The target is an HhH-GPD domain-containing protein from Chloroflexota, and the binder is an 89-residue minibinder.

Target sequence: MNYNPNNVSDITCKISFSRMRQLNRSAVTLLSERLQPDCPSYNKPISELPTPEKLVTEITANCKADQTYINSDMPIKEMIFRILLTSKNKPRTISNIHKVLTATWSTPIKPITLSQLSLAKVLESDDYYGFEISNP

Starting binder sequence: MDAEELRGMSVEELQRLRWAAEWIIDLFRYMPGSELSAEQQAAVDELARLAGKGSPEERLRRLAAGDPEALREIERMRDLIEELLRARR

Co-folded model of the target and the binder:
Amino acid sequence: MNYNPNNVSDITCKISFSRMRQLNRSAVTLLSERLQPDCPSYNKPISELPTPEKLVTEITANCKADQTYINSDMPIKEMIFRILLTSKNKPRTISNIHKVLTATWSTPIKPITLSQLSLAKVLESDDYYGFEISNP
Amino acid sequence: MDAEELRGMSVEELQRLRWAAEWIIDLFRYMPGSELSAEQQAAVDELARLAGKGSPEERLRRLAAGDPEALREIERMRDLIEELLRARR
Repeated sequence: MNYNPNNVSDITCKISFSRMRQLNRSAVTLLSERLQPDCPSYNKPISELPTPEKLVTEITANCKADQTYINSDMPIKEMIFRILLTSKNKPRTISNIHKVLTATWSTPIKPITLSQLSLAKVLESDDYYGFEISNP
Repeated sequence: MDAEELRGMSVEELQRLRWAAEWIIDLFRYMPGSELSAEQQAAVDELARLAGKGSPEERLRRLAAGDPEALREIERMRDLIEELLRARR
């Protein structure tokens, strides 16, 4: 998908479980790795884990209060993955994701300059997390 | 790449290397010249060592120059690390 400054900020991103399957990733596995001790499914064996949708619900309910759950030491796509997981995987605009990332990078230790256009390209280049990009 | 050494690593170490591979791919491809944190640099050095073929220094130079093959080697390592993590669940 080709982007320009006039159309990029309103493009949306969400996690797609079908895209994960196309990438040979298990949604249950990826989501279980992002559980915290307060999540009901934490430390359960893979055979006992609920649906991916229920795992997102657990993450949204139990992980957003932890200020270290999303931090600037993470890769950009990992941060975005967790941003979506802590907001019920509702589609979020590139401009909104960019604002959240910029706020997370406000520390003086690791200033990264990332344009909304580059952010869209990073998400489109994803071959691991299952991000799905949609025009409004 | 040194698949046997990767298989001997803990889940925590494999997760750290998986993250490092994502940092490298995104930063070198879309934010060339970005300053790496000490943690990011250490992981980049370790990934260059684990690739097993050729000089780690030469691999780091190719990555910094944005060499597409050097980046694909990192992508292949990331995929192997994910497979190893998946097998441990």

The structures and binding effects described here are all computed by a structural model; they are likely, but none has been verified by measurement.

## Trp23, Met31 and Glu82

Problem: Comment on whether changing the binder's Trp23 to Tyr, Met31 to Asp and Glu82 to Asp together favours or disfavours binding to the target.

Solution: The changes are predicted to disfavour binding, by a wide margin, so the starting design remains the running best. There, Trp23 on helix 2 lies against target Met74 and Pro75 and hydrogen-bonds to the backbone of Asp73. Met31, in the loop after it, meets target Ile76 and Leu114, while Glu82 on helix 5 contacts Tyr128. The mutant has no clear modelled placement. One likely reason is that Asp31 puts a charge where the target is greasy.

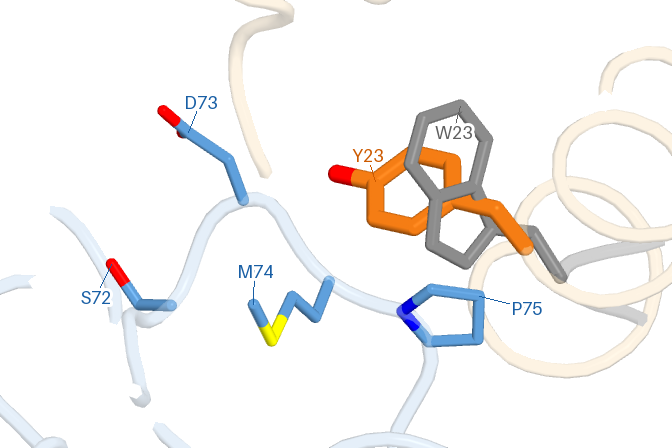
Trp23 to Tyr, with the old side chain in gray, the new one in orange and target residues Ser72, Asp73, Met74 and Pro75 in blue. The close-ups each come from a single predicted structure, whose polar contacts are dashed; the discussion ignores those that don't recur across predictions.

## Trp19 and Trp23

Problem: I'd be much obliged if you could tell me whether changing Trp19 to Tyr and Trp23 to Ala improves the affinity of this binder for the target.

Solution: No, predicted affinity drops, and steeply; the running best is unchanged. Both tryptophans sit on helix 2. Trp19 covers target Met74, Pro75 and Glu78, and Trp23 covers Met74 and Pro75 beside it. The model finds no dependable pose for the mutant. Both replacements are smaller, which probably leaves less surface to bury against Met74 and Pro75.

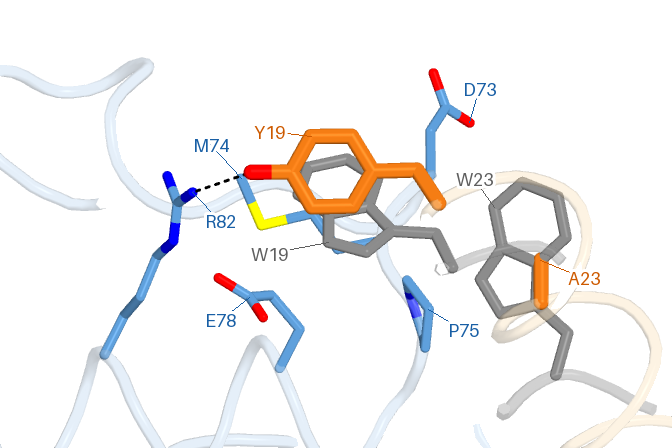
Trp19 to Tyr and Trp23 to Ala, near target residues Asp73, Met74, Pro75, Glu78 and Arg82.

## Glu22 and Trp23

Problem: Does changing Glu22 to Asp and Trp23 to Phe make this binder a better binder?

Solution: No, a much worse one, by prediction, and neither change is kept. Glu22 on helix 2 forms a salt bridge with target Lys77 and touches Pro75 and Tyr129. Asp keeps the charge but is shorter; Phe keeps an aromatic ring but is smaller than Trp. The mutant's pose is unreliable, perhaps because both side chains lose reach.

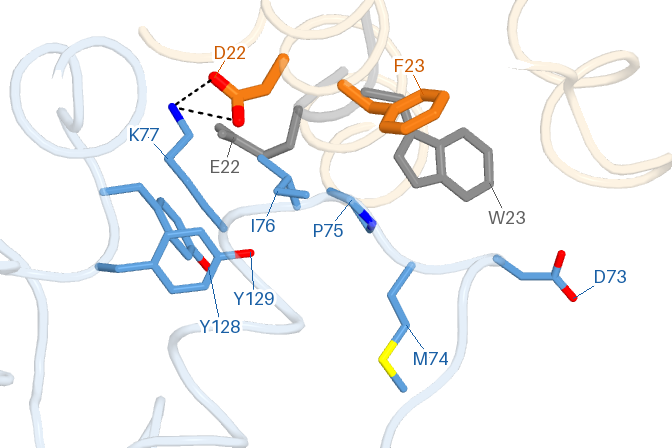
Glu22 to Asp and Trp23 to Phe, with target residues including Met74, Pro75, Lys77 and Tyr129.

## Trp19, Met31 and Glu82

Problem: If we change Trp19 to Arg, Met31 to Gly and Glu82 to Asp, do we lose affinity?

Solution: Yes, affinity is predicted to fall a long way, and the running best stands. Trp19 gives up a broad aromatic surface facing Met74 and Pro75, and Met31 gives up its whole side chain near Ile76 and Leu114. With no trustworthy pose, the new contacts can't be read. Lost nonpolar surface is a plausible cause, though the three changes can't be separated.

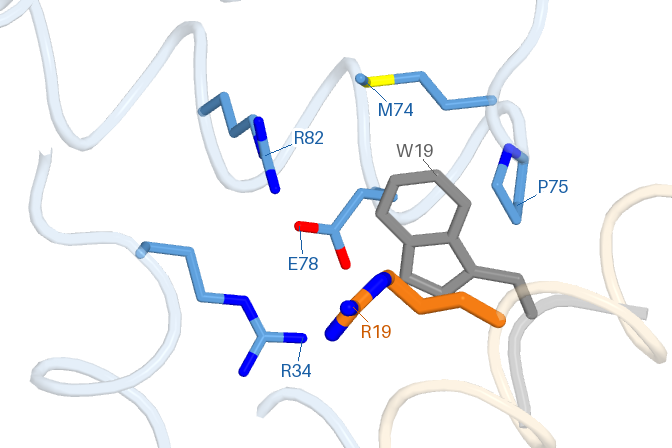
Trp19 to Arg, near target residues Arg34, Met74, Pro75, Glu78 and Arg82.

## Arg18, Tyr30 and Met31

Problem: Would changing Arg18 to Gln, Tyr30 to Val and Met31 to Arg be considered an affinity-maturing change?

Solution: No, it is predicted to erode affinity severely, and the mutant is dropped. In the running best, Arg18 hydrogen-bonds to target Tyr128, and Tyr30, near the end of helix 2, rests on Lys121, Val122 and Ser125. The mutant's placement is uncertain. Arg31 would bring a positive charge to the nonpolar patch of Ile76 and Leu114, a likely contributor.

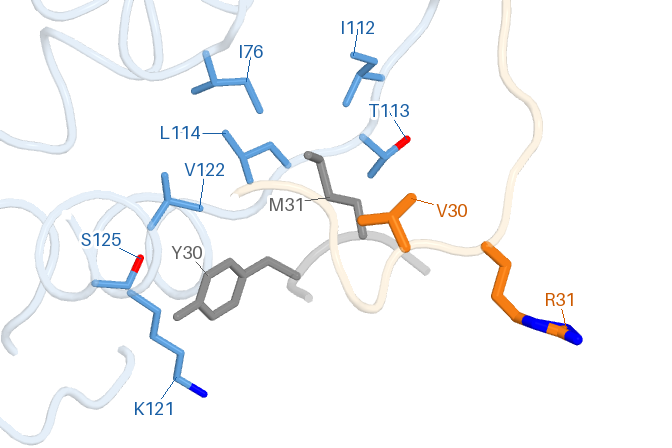
Tyr30 to Val and Met31 to Arg, laid onto the earlier design's pose, near target residues including Ile76, Leu114, Lys121 and Val122.

## Glu75 and Glu82

Problem: Sorry for my English, but I want to ask: after changing Glu75 to Asn and Glu82 to Arg, is the binding to the target going down?

Solution: No, it is predicted to go up instead, and this mutant becomes the running best, carrying Asn75 and Arg82. Both residues are on helix 5. Glu75 had sat near target Asp127, like charge facing like; Asn75 makes no lasting contact. Arg82 still rests on Tyr128 and now forms a salt bridge with Asp127, though it also lies near target Arg25. Better charge matching around Asp127 probably helps, but the two changes share the credit.

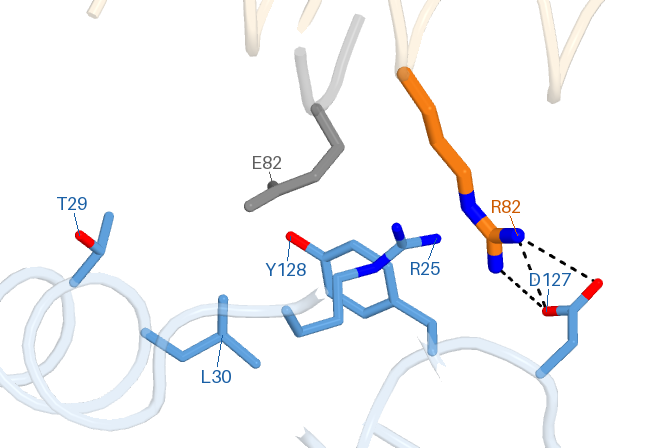
Glu82 to Arg, near target residues Arg25, Thr29, Leu30, Asp127 and Tyr128.

## Glu22 and Arg89

Problem: Comment on whether changing Glu22 to Asn and Arg89 to Lys favours or disfavours binding to the target.

Solution: The pair is predicted to disfavour binding strongly, so the running best holds. In it, Glu22 now hydrogen-bonds to target Tyr129 and touches Pro75, while Arg89, at the chain's end, pairs with Glu33 and lies on Thr29. The mutant has no settled pose. Asn is shorter than Glu and uncharged, which may weaken its hold here.

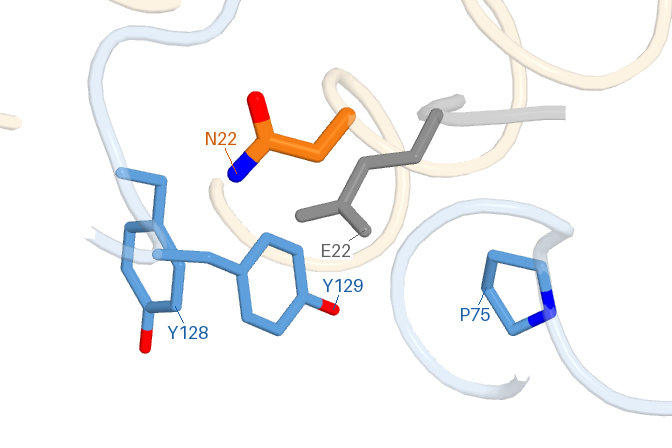
Glu22 to Asn, near target residues Pro75, Tyr128 and Tyr129.

## Arg18, Glu35 and Gln40

Problem: I'd be much obliged if you could tell me whether changing Arg18 to Ser, Glu35 to Ser and Gln40 to Tyr improves the affinity of this binder for the target.

Solution: No, predicted affinity drops, and none of the three is carried forward. Arg18 had been near target Arg34, an unfavourable pairing, yet removing it brings no gain. Glu35 had only grazed Lys110, and Gln40, on helix 3, Ser72 and Asp73. All three new residues lack steady contacts. Glu22 also trades its hydrogen bond with Tyr129 for a salt bridge with Lys77. The contacts don't single out a cause.

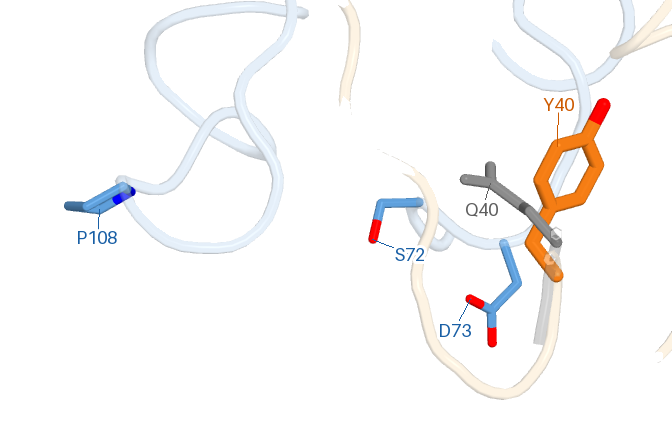
Gln40 to Tyr, near target residues Ser72, Asp73 and Pro108.

## Ala3, Ser37 and Asn75

Problem: Does changing Ala3 to Glu, Ser37 to Thr and Asn75 to Ala make this binder a better binder?

Solution: Yes, it does, by prediction, and all three changes join the running best. The contacts don't explain why: Glu3 on helix 1, Thr37 in a loop and Ala75 on helix 5 all lack steady contact with the target. Trp23 even loses its hydrogen bond to the backbone of Asp73.

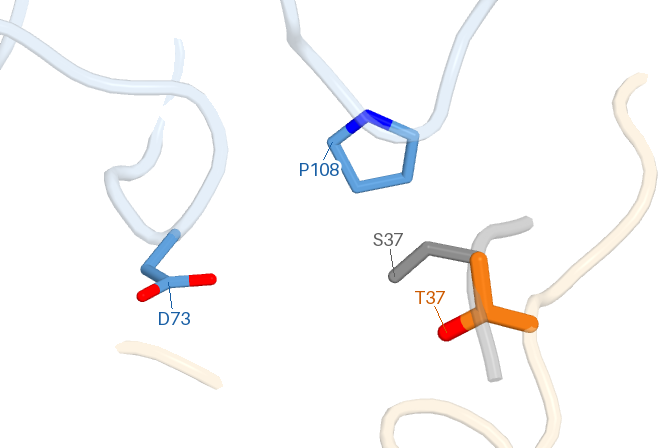
Ser37 to Thr, near target residues Asp73 and Pro108.

## Val11 and Gln15

Problem: If we change Val11 to Leu and Gln15 to Arg, do we lose affinity?

Solution: No, affinity is predicted to be kept, about level with the running best, which stays as it is. Both residues are on helix 2, away from the target, before and after the changes. With no contact made or broken, a flat result is unsurprising.

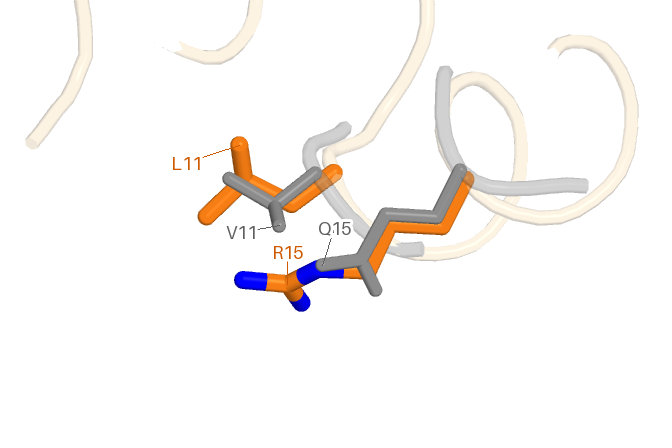
Val11 to Leu and Gln15 to Arg, with no target residue close enough to be drawn.

## Glu22, Leu27 and Arg82

Problem: Would changing Glu22 to Arg, Leu27 to Ala and Arg82 to Gln be considered an affinity-maturing change?

Solution: No, it is predicted to erode affinity badly, and the running best survives. There, Glu22 hydrogen-bonds to Tyr129, Leu27 on helix 2 rests on target Ile109, and Arg82 pairs with Asp127. The mutant can't be placed with confidence. Gln82 is uncharged, so it can't keep the salt bridge, which may be part of the loss.

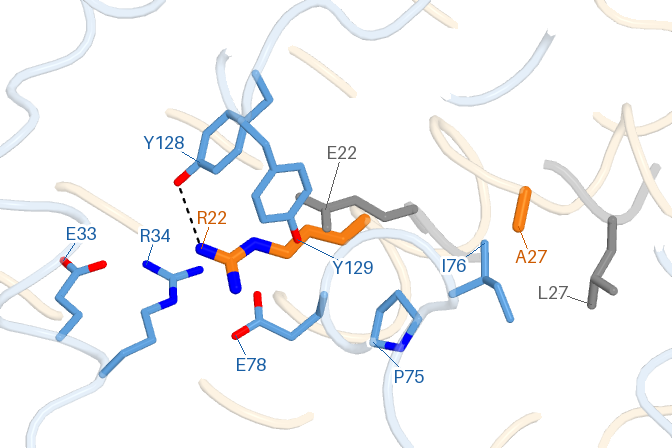
Glu22 to Arg and Leu27 to Ala, with target residues including Pro75, Ile76, Glu78 and Tyr129.

## Arg18, Leu27 and Arg82

Problem: Sorry for my English, but I want to ask: after changing Arg18 to Leu, Leu27 to His and Arg82 to Asp, is the binding to the target going down?

Solution: Yes, it is predicted to go down, and the mutant is set aside. Leu18 gains contact with target Tyr128, and Asp82 hydrogen-bonds to that same residue, but His27 loses Ile109. The whole pose shifts, leaving Glu22 close to the target's acidic Asp126 and Asp127. Replacing Arg82's salt bridge with another negative charge near Asp127 is a likely cost.

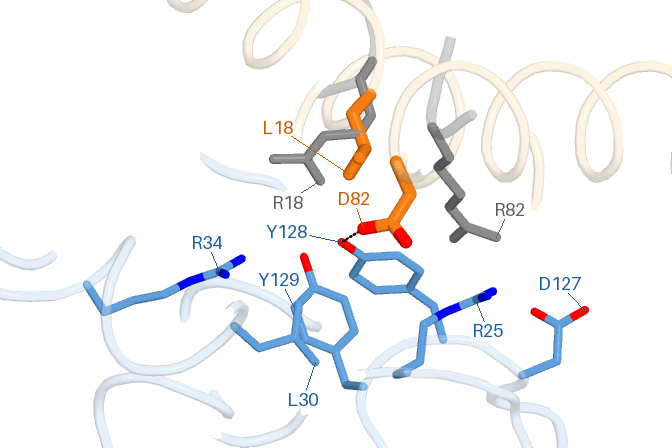
Arg18 to Leu and Arg82 to Asp, with target residues including Arg25, Arg34, Asp127 and Tyr128.

## Trp19, Trp23 and Asp26

Problem: Comment on whether changing Trp19 to Met, Trp23 to Tyr and Asp26 to Gln favours or disfavours binding to the target.

Solution: It is predicted to disfavour binding heavily, and the running best remains. Trp19 covers Met74 and Pro75, Trp23 touches Pro75, and Asp26, further along helix 2, forms a salt bridge with target Lys77. No firm pose emerges for the mutant. Smaller side chains at both tryptophan positions probably bury less of the target.

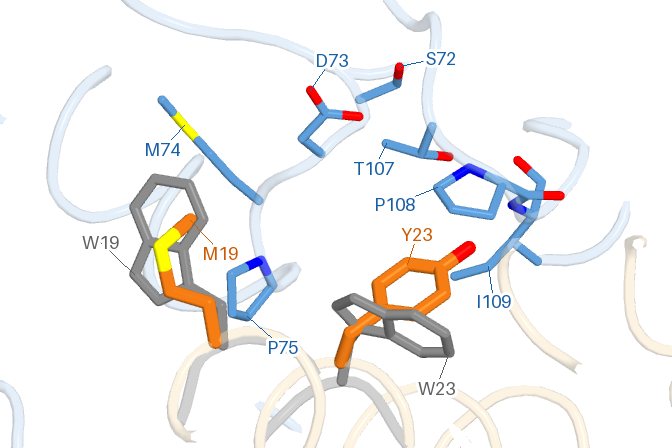
Trp19 to Met and Trp23 to Tyr, laid onto the earlier design's pose, near target residues including Asp73, Met74, Pro75 and Pro108.

## Gln40 and Arg89

Problem: I'd be much obliged if you could tell me whether changing Gln40 to Gly and Arg89 to Lys improves the affinity of this binder for the target.

Solution: No, predicted affinity drops sharply, and both originals are retained. Gly40 loses the contact Gln40 made with target Pro108. Lys89 still touches Glu33 but loses Thr29 and the modelled salt bridge. Lys keeps Arg's positive charge, so charge alone seems not to be enough here, though Gly40 may share the blame.

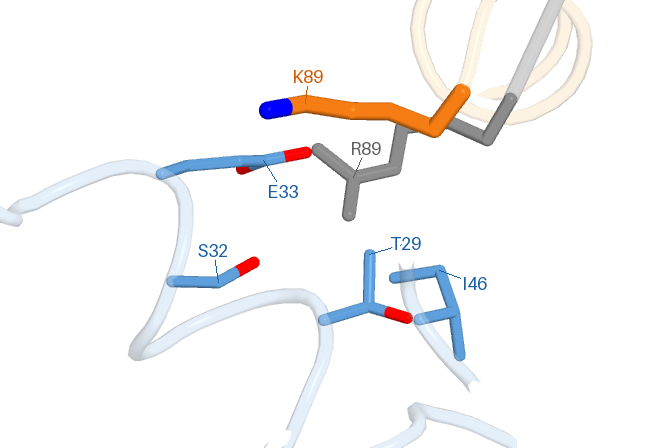
Arg89 to Lys, near target residues Thr29, Ser32, Glu33 and Ile46.

## Met31 and Ser34

Problem: Does changing Met31 to Gln and Ser34 to Arg make this binder a better binder?

Solution: No, a far worse one, by prediction, so neither is adopted. Met31 lies against target Ile109 and Leu114, and Ser34, in the same loop, just reaches Ile109. The mutant's pose is unclear. Both new side chains are polar and face nonpolar residues, a probable mismatch.

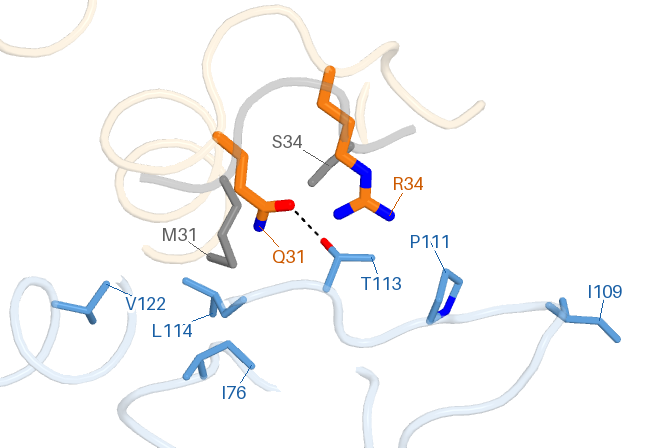
Met31 to Gln and Ser34 to Arg, with target residues including Ile76, Ile109, Leu114 and Val122.

## Asp26 and Arg89

Problem: If we change Asp26 to Asn and Arg89 to Ser, do we lose affinity?

Solution: Yes, affinity is predicted to fall greatly, and the running best is untouched. Asp26 pairs with target Lys77 and Arg89 with Glu33. Asn and Ser are both uncharged, so neither salt bridge can persist. That fits the loss, although the mutant has no dependable pose to confirm it.

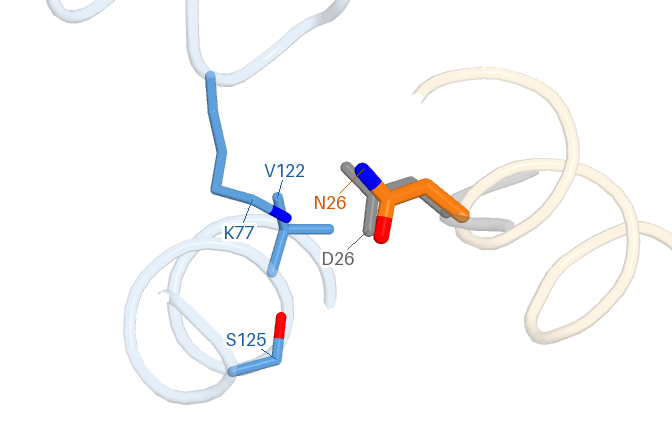
Asp26 to Asn, laid onto the earlier design's pose, near target residues Lys77, Val122 and Ser125.

## Val11 and Arg86

Problem: Would changing Val11 to Leu and Arg86 to Ala be considered an affinity-maturing change?

Solution: Yes, it is predicted to mature affinity, and both changes enter the running best. Leu11 still has no target contact, while Ala86 on helix 5 lightly touches Thr29 and Glu33. Elsewhere, Arg18 gains a salt bridge with Glu78 and a hydrogen bond to Tyr129, and Trp23 regains its hydrogen bond to the backbone of Asp73. Arg89 loses its salt bridge with Glu33. The new polar contacts may outweigh that loss.

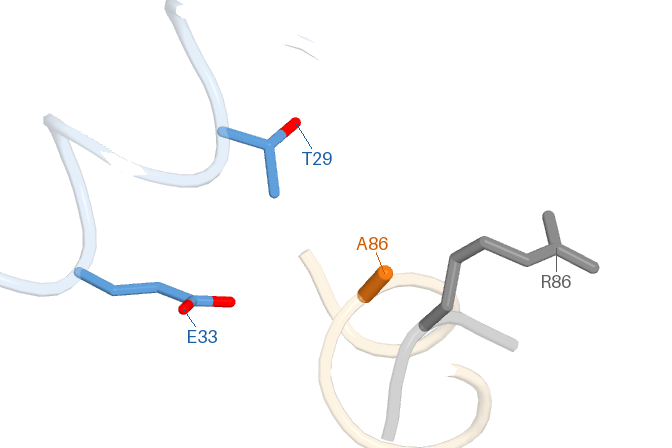
Arg86 to Ala, near target residues Thr29 and Glu33.

## Gln15 and Ala43

Problem: Sorry for my English, but I want to ask: after changing Gln15 to Arg and Ala43 to Val, is the binding to the target going down?

Solution: Yes, it is predicted to go down a great deal, and the running best stays. Neither Gln15 on helix 2 nor Ala43 on helix 3 contacts the target, before or after. Yet Arg18 loses both Glu78 and Tyr129, and Glu22 loses its hydrogen bond to Tyr129. Those losses fit the result, but the contacts don't show how such distant changes cause them.

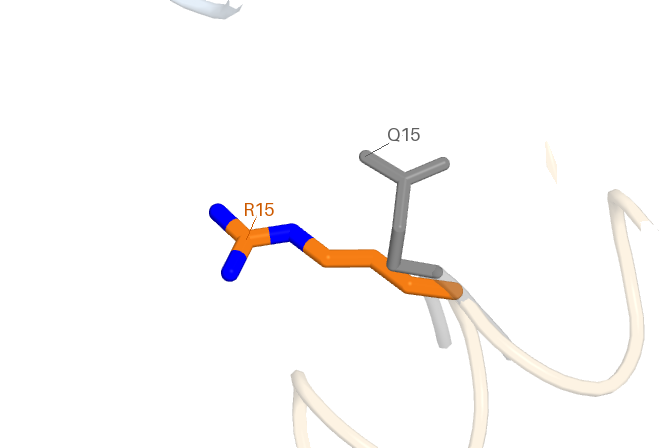
Gln15 to Arg, with no target residue close enough to be drawn.

## Arg18, Arg82 and Leu85

Problem: Comment on whether changing Arg18 to Ser, Arg82 to Asp and Leu85 to Arg favours or disfavours binding to the target.

Solution: It is predicted to disfavour binding strongly, and the running best is kept. Arg18 pairs with Glu78, Arg82 pairs with Asp127, and Leu85 on helix 5 only skims Glu33. The mutant has no convincing pose. Ser18 and Asp82 both give up a positive charge opposite an acidic target residue, a likely part of the loss.

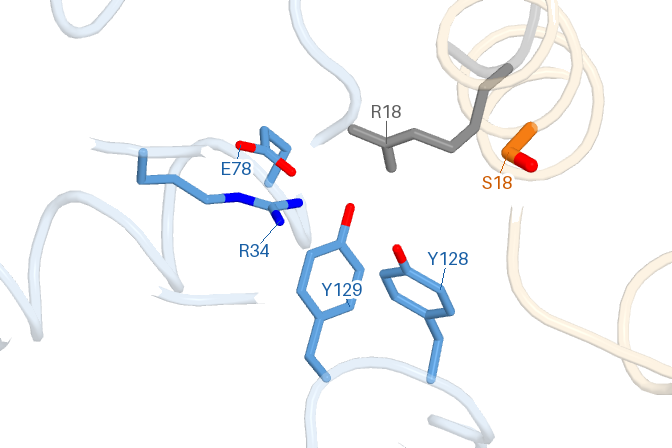
Arg18 to Ser, near target residues Arg34, Glu78, Tyr128 and Tyr129.

## The overall best

The best design is the mutant that added Leu11 and Ala86. It differs from the start at Glu3, Leu11, Thr37, Ala75, Arg82 and Ala86, and is predicted to bind far better.

Final binder sequence: MDEEELRGMSLEELQRLRWAAEWIIDLFRYMPGSELTAEQQAAVDELARLAGKGSPEERLRRLAAGDPEALREIARMRDLIRELLAARR

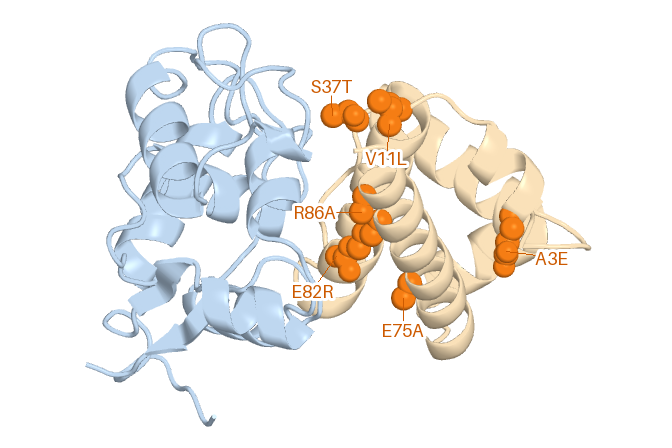
The whole final complex, with the target in pale blue, the binder in pale orange and the side chains that differ from the start as orange spheres.

## What this target wants from a binder

Every mutant combined changes, so these lessons concern patterns, not proven single effects.

The predictions favour Trp at binder positions 19 and 23, against target Met74 and Pro75. Every replacement tried came with a large loss, including other aromatics, so size seems to matter as well as ring character. Position 31 favours a nonpolar side chain such as Met, near Ile76 and Leu114; Asp, Arg, Gln and Gly all appeared in failing mutants.

Charge should match its partner. The predictions favour Asp at 26 facing Lys77, Glu at 22 near Lys77 and Tyr129, and Arg at 82 facing Asp127. Arg18 is best kept, as Gln, Ser and Leu all accompanied losses. So is Arg89, near Glu33, where neither Lys nor Ser held up.

Avoid shrinking the tryptophans, putting polar or charged groups at position 31, and placing acids near Asp127. Treat residues away from the interface with care too: some changes there accompanied gains, others a large loss, and the contacts rarely say why.